# Editing a minibinder against a Rhodococcus DUF3558 protein

The target is a DUF3558 domain-containing protein from Rhodococcus fascians, and the sequence used here may be just one domain of it.

Target sequence: MVGLMMLVAGCGESTPSAPNAALPTSTSAAPIATEPWDPCTIPDNAVEVAGLDVESKSSNLFGDAPLSNDWKTCIWTDPDPGSWYFLGAFSGFHSLDDLEANDRFNQFSKVDGLGGYQFLRADRPAGRSCGMAFEVEKGLVYFVLDTRAASEPARDPCVEIENIARTTRASLPPISN

The binder is a helical miniprotein of 63 residues.

Starting sequence: MTIREIYKEVYRELKKILPGDEIYEAYQKFKMIVDPMEMSGSDPEEIEKVLKIFIDYYRKKRR

The predicted pose of the binder on its target:
């Protein structure tokens, strides 16, 4: 009597296909079952170290506005008098491919040592906006930094958003590979 | 309304509320919120509801 059944489990099913079936379980109109990670939960001390104005945090007006359960949003500004930029943070049940399919975002490039992708907004002049995106275990997290029209940027928006992303990285969900 | 008509309406309503140097900035914030909604497949009627909330926010802020 052979008590070893290990040969049956070897080759065929070593990679059981459960890859994307878990993500698209709910539809955009479905009742509440799960929520994306909320970027407003980034700790205030991380927000402050990132150079953002903790008191500027705004989610209630815009968070009440989204009609879809697959996104969470949060917005901050820099603390300078008059401020030279605002930052939007977006977290949702989406992928980097979804972001890349949006023709308003372009010029995606990998950022060394961060696990994320920098991008630009096609409808903004050079040096007036920058984005940073991460594919995380709960979906997509991306930031957009937009400079205020009345101010000259104090720094390159892409340099600034990279600093924000590095400083807050530990507060984001883990990167998916 | 179409999405193009919604953007025109947002800009038009902001012009009534904000000084010139603030209009473009508020308009860009509206776009930042609409981008994820479009990725979710929100139709123009859903975006139009957000337009109303957004404009009401700036009306209160100005007062």
């Amino acid at each position: 009597m052979v008590g070893l059944m290990m040969l049956v489990a070897g080759c065929g099913e070593s990679t059981p296909s459960a890859p994307n079936a878990a993500l698209p379980t709910s539809t955009s109109a479905a009742p509440i079952a799960t929520e994306p990670w909320d970027p407003c939960t980034i700790p205030d001390n991380a927000v402050e170290v990132a150079g953002l104005d903790v008191e500027s945090k705004s989610s209630n007006l815009f968070g009440d506005a989204p009609l879809s359960n697959d996104w969470k949003t949060c917005i901050w500004t820099d603390p300078d008098p008059g401020s030279w930029y605002f930052l939007g943070a977006f977290s949702g049940f989406h992928s980097l491919d979804d972001l890349e399919a949006n023709d308003r975002f372009n010029q995606f490039s990998k950022v060394d040592g961060l696990g994320g992708y920098q991008f630009l907004r096609a409808d903004r002049p050079a040096g007036r906006s920058c984005g940073m995106a991460f594919e995380v275990e709960k979906g997509l997290v991306y930031f957009v930094l937009d400079t205020r029209a009345a101010s000259e940027p104090a720094r390159d928006p892409c340099v600034e958003i990279e600093n924000i992303a590095r400083t807050t990285r530990a507060s984001l969900p883990p990167i998916s590979n | 309304m179409t999405i193009r008509e919604i953007y025109k309406e947002v800009y038009r309503e902001l012009k009534k509320i904000l000084p010139g140097d603030e209009i473009y900035e508020a308009y860009q914030k509206f776009k930042m919120i609409v981008d994820p909604m479009e990725m979710s497949g929100s139709d123009p009627e859903e975006i139009e509801k957000v337009l109303k909330i957004f404009i009401d926010y700036y009306r209160k802020k100005r007062r």

The site on the target is a set of strands bearing W71, I75, F86, F90, Y142 and V144. Loops around them supply L61 and F62 and the charged R104, R121, D123, R124 and R148. The binder's second helix lies across this surface, with some support from its third.

All structures and outcomes here are computed predictions for the interface, not measurements. Each variant is compared with the baseline, the best design up to that point. Edits are always in the binder, and every residue mentioned from position 58 upward is the target's.

## 1. What does I53K do in the third helix?

With I53K, the modelled interaction is essentially unchanged, so the baseline stays. Isoleucine rests against the target's A65, while lysine touches both A65 and F62. Lysine's long hydrocarbon stem can probably stand in for a nonpolar side chain here.

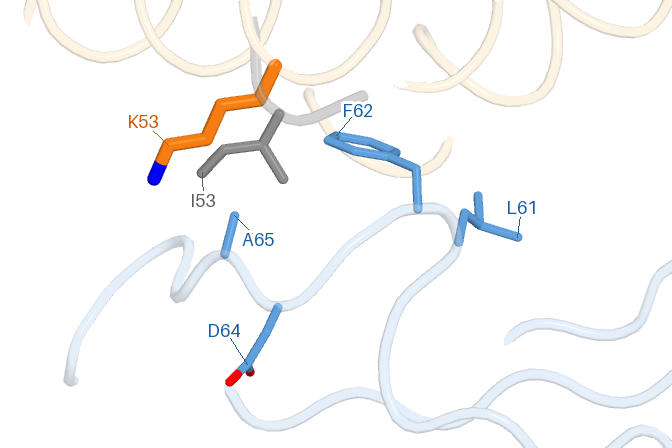
I53K beside the target's F62 and A65, with the old side chain in gray, the new one in orange and target residues in blue. Only one of the repeated predictions is pictured each time, with dashes for its possible hydrogen bonds; the discussion ignores those that don't recur across predictions.

## 2. How do P36E and S40E fare in the second helix?

This variant is expected to be a much weaker binder and is dropped. In the baseline, P36 lies against the target's W71 and F90, with a backbone hydrogen bond to W71, while S40 hydrogen bonds to D70 and W71. The variant cannot be placed reliably on the target. Burying a charge beside aromatic rings could be costly, but neither edit is tested alone.

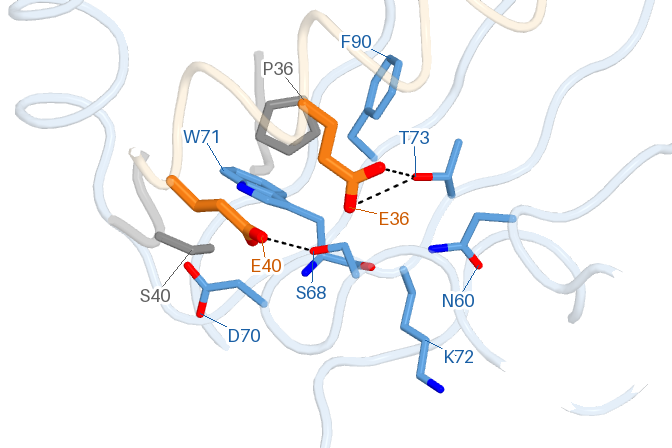
P36E and S40E near the target's D70, W71 and F90.

## 3. What happens with D35N and S40L?

The modelled interaction stays about level, and the baseline is retained. Binder position 35 trades its salt bridge with R104 and contact with F105 for packing on F90 and a hydrogen bond to Y142. Leucine at 40 cannot make serine's hydrogen bonds and instead leans on W71, H94 and D98. The whole binder shifts, loosening its hold on D123 and R124, so gains and losses seem to cancel.

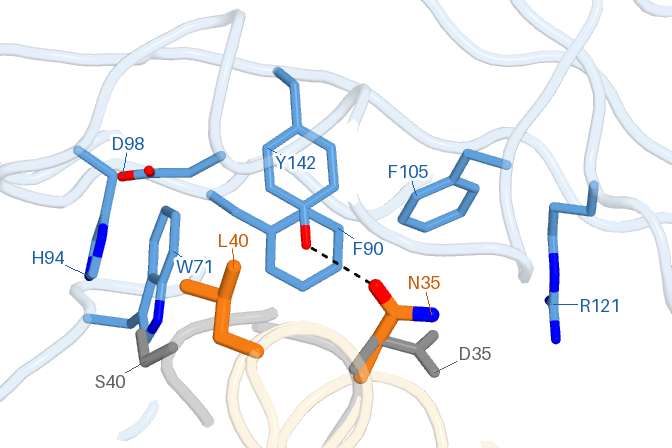
S40L and D35N with the target's W71, F90, H94 and Y142, the old binder overlaid on the new pose.

## 4. What is the effect of K49L?

K49L weakens the modelled interaction and is not kept. K49, in the third helix, has no consistent contact with the target, and the leucine variant has no dependable position on it. The contacts do not explain this result.

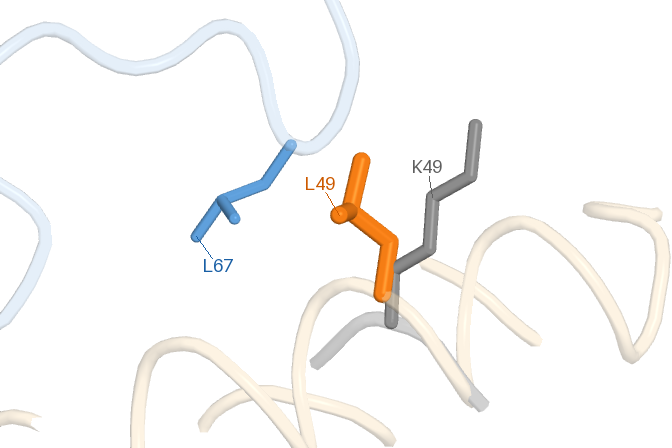
K49L and the target's L67.

## 5. Where do D35Y and K49P lead?

The pair is expected to make a weaker binder, leaving the baseline in place. Tyrosine removes the charge that pairs binder D35 with the target's R104, and proline tends to disrupt a helix like the one holding position 49. Either could matter, but the predicted placement is too uncertain to show new contacts.

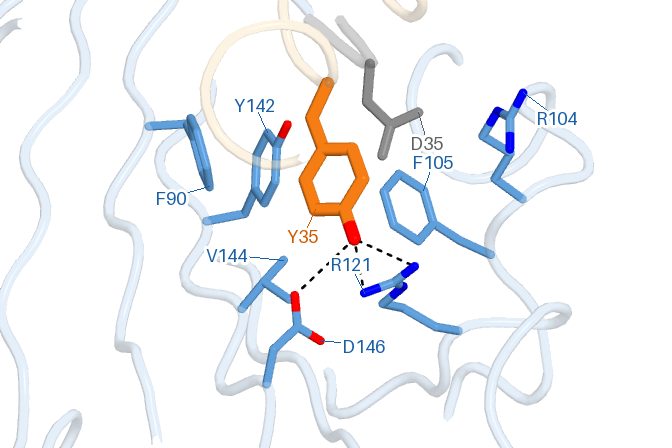
D35Y among the target's F90, R104, F105 and Y142.

## 6. What comes of K29T, D35N and M39S?

Together they make the modelled interaction weaker, and all are discarded. Baseline K29 touches the target's F86, D35 pairs with R104, and M39 nestles among W71, L99 and Y142. No trustworthy arrangement emerges for the variant. Since D35N also appears in the neutral variant 3, suspicion leans toward the shortened side chains at 29 and 39, which offer less surface for packing.

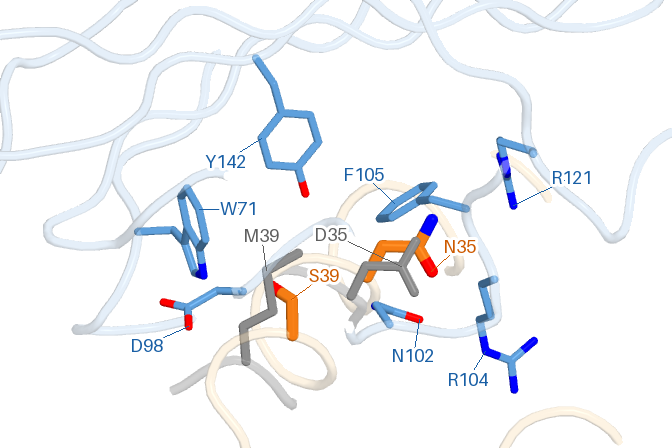
M39S and D35N near the target's W71, R104, F105 and Y142.

## 7. How does P36Q play out?

P36Q is expected to give a stronger binder and becomes the baseline. Glutamine preserves proline's packing on the target's W71 and F90 and the backbone hydrogen bond to W71, then adds a hydrogen bond to T73. Nearby, binder M32 gains L61 and M39 gains D98, though I53 leaves A65.

The neutral amide probably suits a polar spot beside the aromatic rings. Removing a proline may also relax the helix.

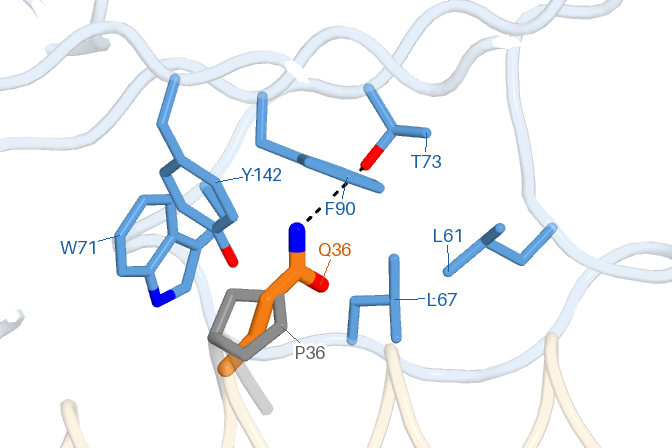
P36Q with the target's W71, T73 and F90.

## 8. What do V34Q and M39F change?

The modelled interaction gets much weaker, so neither edit stays. Binder V34 only grazes the target's R104, whereas M39 fits among W71, D98, L99 and Y142. The variant has no reliably predicted binding position. A rigid ring may not fit where flexible methionine does, although V34Q could share the blame.

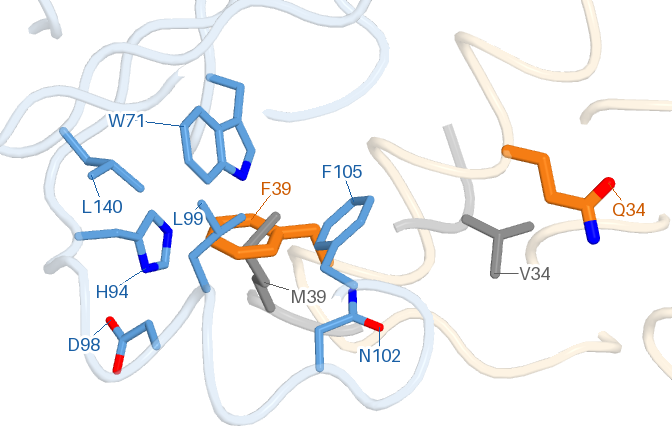
M39F and V34Q near the target's W71, D98, L99 and N102.

## 9. What follows from Y24E and Q28W?

This variant is expected to be a much stronger binder, and both edits enter the baseline. Q28 touched the target's F86 and D146 and hydrogen bonded to R121. Tryptophan spreads across I75, F86, L87, G88 and D146, hydrogen bonding to the last. Because glycine has no side chain, G88 plausibly leaves room for a broad ring.

Binder position 24 leaves R124, packs on F86 and R148, and hydrogen bonds to the backbone of A149. These gains appear to outweigh the lost salt bridge between binder E25 and R148, though the credit cannot be divided between the edits.

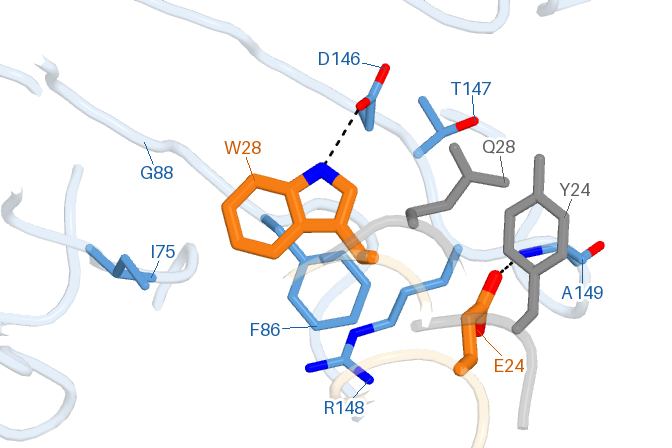
Q28W and Y24E with the target's I75, F86, G88, D146, R148 and A149.

## 10. How do E24S and E38H compare with the baseline?

They weaken the modelled interaction and are set aside. Serine hardly reaches the target's F86, R148 and A149, and loses the hydrogen bond to A149's backbone. Histidine at 38 keeps a hydrogen bond to N102 but replaces the salt bridge to R104 with simple packing. The lost reach at 24 is a plausible cause, though it is not isolated.

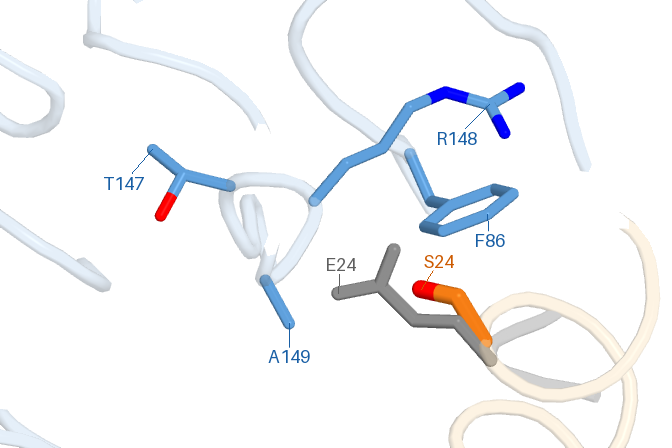
E24S facing the target's F86, R148 and A149.

## 11. What is the result of M32L with S40L?

A weaker binder is expected, and the baseline holds. Binder M32 touches the target's L61, F90 and V144, while the shorter, branched leucine misses V144. Leucine at 40 gives up the hydrogen bonds to D70 and W71 and merely rests on D70. Unlike in variant 3, it finds no packing on W71 or H94 to compensate. Both edits may contribute.

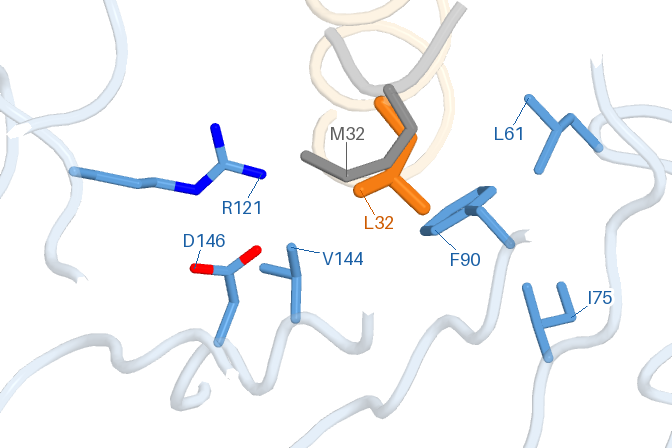
M32L among the target's L61, F90 and V144.

## 12. What does M32W do on its own?

The modelled interaction gets weaker with M32W, which is not carried forward. The new tryptophan keeps the target's F90, covers I75, F86, L87 and G88, and hydrogen bonds to D146. However, it abandons L61 and V144, and binder W28 loses I75, L87 and G88. The two rings seem to compete for the same patch.

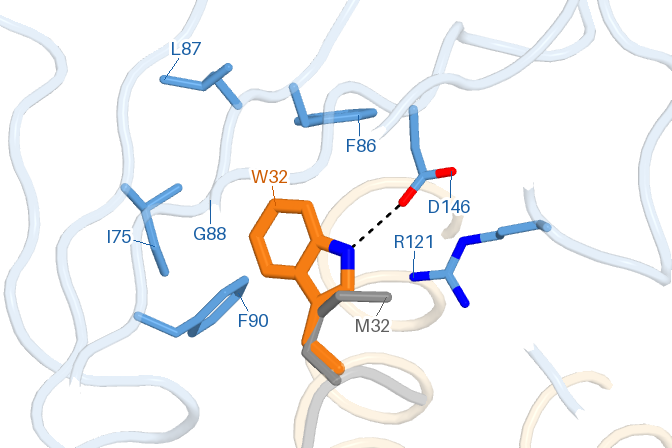
M32W with the target's I75, F86, G88, F90 and D146.

## 13. What happens when E24D, W28F and S40D are combined?

The trio strengthens the modelled interaction and forms the next baseline. Aspartate at 24 retains glutamate's contacts and adds packing on the target's A149. Phenylalanine at 28 still covers I75, F86 and D146, without tryptophan's hydrogen bond. Aspartate at 40 hydrogen bonds to W71 and H94, despite sitting near the like charge of D70.

Elsewhere, binder K31 gains a salt bridge with D123, while Q36 loses its backbone hydrogen bond to W71. The benefit belongs to the combination, with no single edit shown to supply it.

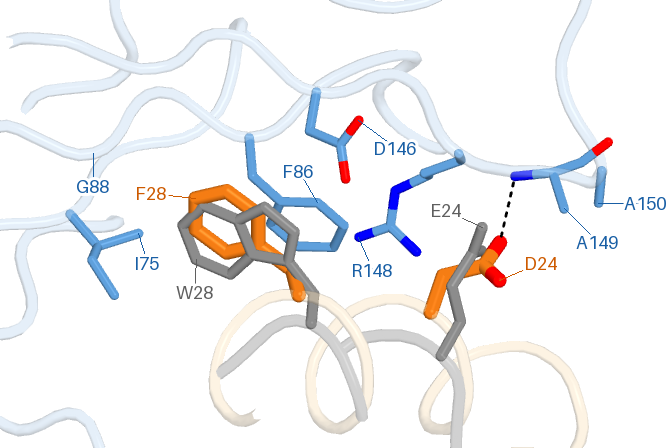
W28F and E24D near the target's I75, F86, D146, R148 and A149.

## 14. Where do E25A and E38I take the design?

The result is expected to be a stronger binder, and it becomes the baseline. Binder E25 no longer pairs with R148, and alanine maintains its contact with F86. Isoleucine at 38 exchanges a hydrogen bond to N102 and a salt bridge to R104 for packing against both. Binder D35 and M39 also gain contacts with N102.

A closer fit along this target loop may be worth more than an exposed salt bridge, though shedding the unpaired charge at 25 could also help.

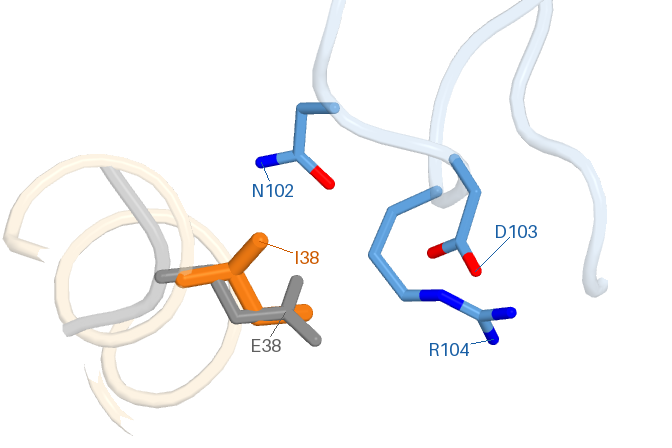
E38I beside the target's N102, D103 and R104.

## 15. How does the design respond to I3L and K31L?

The modelled interaction becomes much weaker, and the edits are dropped. In the first helix, leucine at 3 touches the target's R104 just as isoleucine does. Binder K31 forms salt bridges with D123 and D146, close to the positive R121 and R124, while leucine scarcely contacts any of them. Losing those charge pairs is the likelier cause.

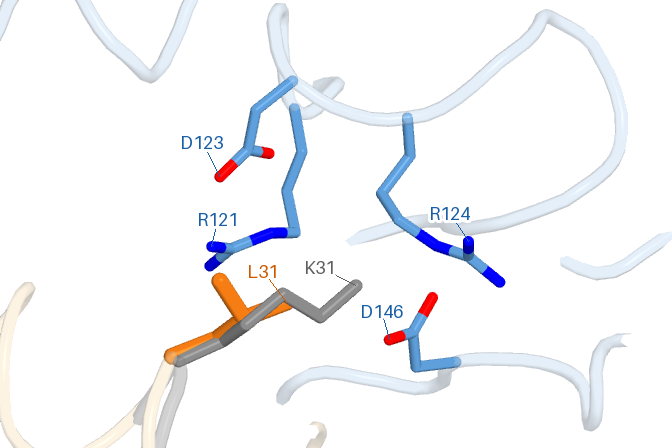
K31L facing the target's R121, D123, R124 and D146.

## 16. What do D21E, K31E and M32N do together?

This variant is expected to be a weaker binder, so the baseline stands. Binder position 21 goes from brushing the target's R148 to making a backbone hydrogen bond with it. Glutamate at 31 switches its salt bridges to R121 and R124 but sits near the negative D146. Asparagine at 32 keeps F90 and hydrogen bonds to R121, while losing L61 and V144. The new polar contacts apparently fail to repay the lost packing and lysine pairings.

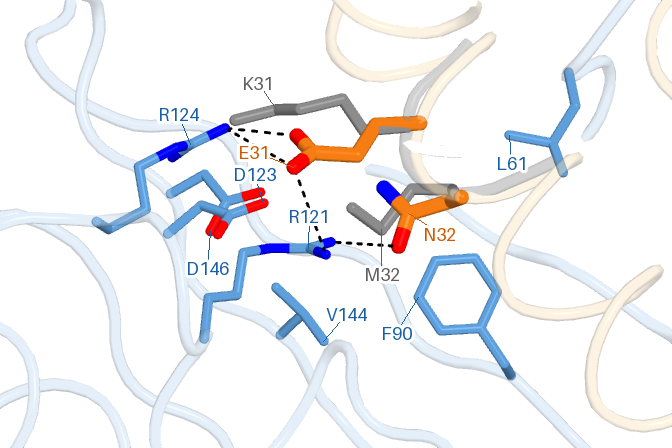
K31E and M32N with the target's L61, F90, R121, R124, V144 and D146.

## What this target wants from a binder

The best design is variant 14, which differs from the start by Y24D, E25A, Q28F, P36Q, E38I and S40D. It is expected to be a much stronger binder, and its interface is predicted with confidence.

Final sequence: MTIREIYKEVYRELKKILPGDEIDAAYFKFKMIVDQMIMDGSDPEEIEKVLKIFIDYYRKKRR

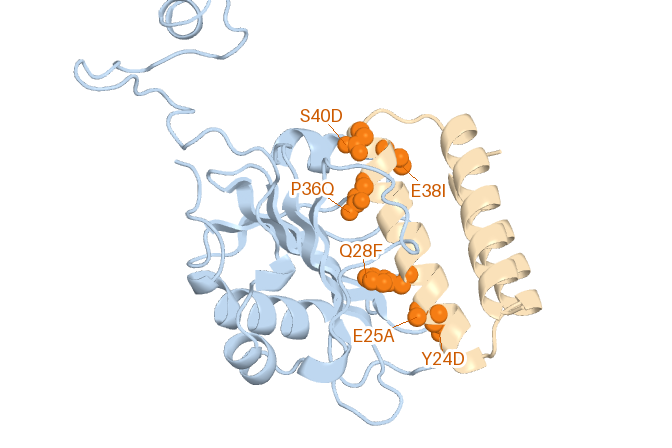
The final complex, with the target in pale blue, the binder in pale orange and side chains that differ from the start as orange spheres.

The predictions favor an interface carried by the binder's second helix. At its center they prefer an aromatic ring at 28 over the target's I75 and F86, with flexible methionines at 32, against L61, F90 and V144, and at 39, among W71, L99 and Y142. The third helix adds support around F62.

Around that core, they favor an acidic residue at 24 reaching A149's backbone, lysine at 31 pairing with D123 and D146, and glutamine at 36 bonding to T73. Position 40 does well with a short hydrogen-bonding side chain near W71, and the best design has alanine at 25 and isoleucine at 38 against N102 and R104.

They disfavor a second large ring at 32 and leucine at 49. Variants that replace K31 or M39, shrink M32, or put glutamate at both 36 and 40 are also predicted to be weaker, though those lessons come from combined edits and are less certain.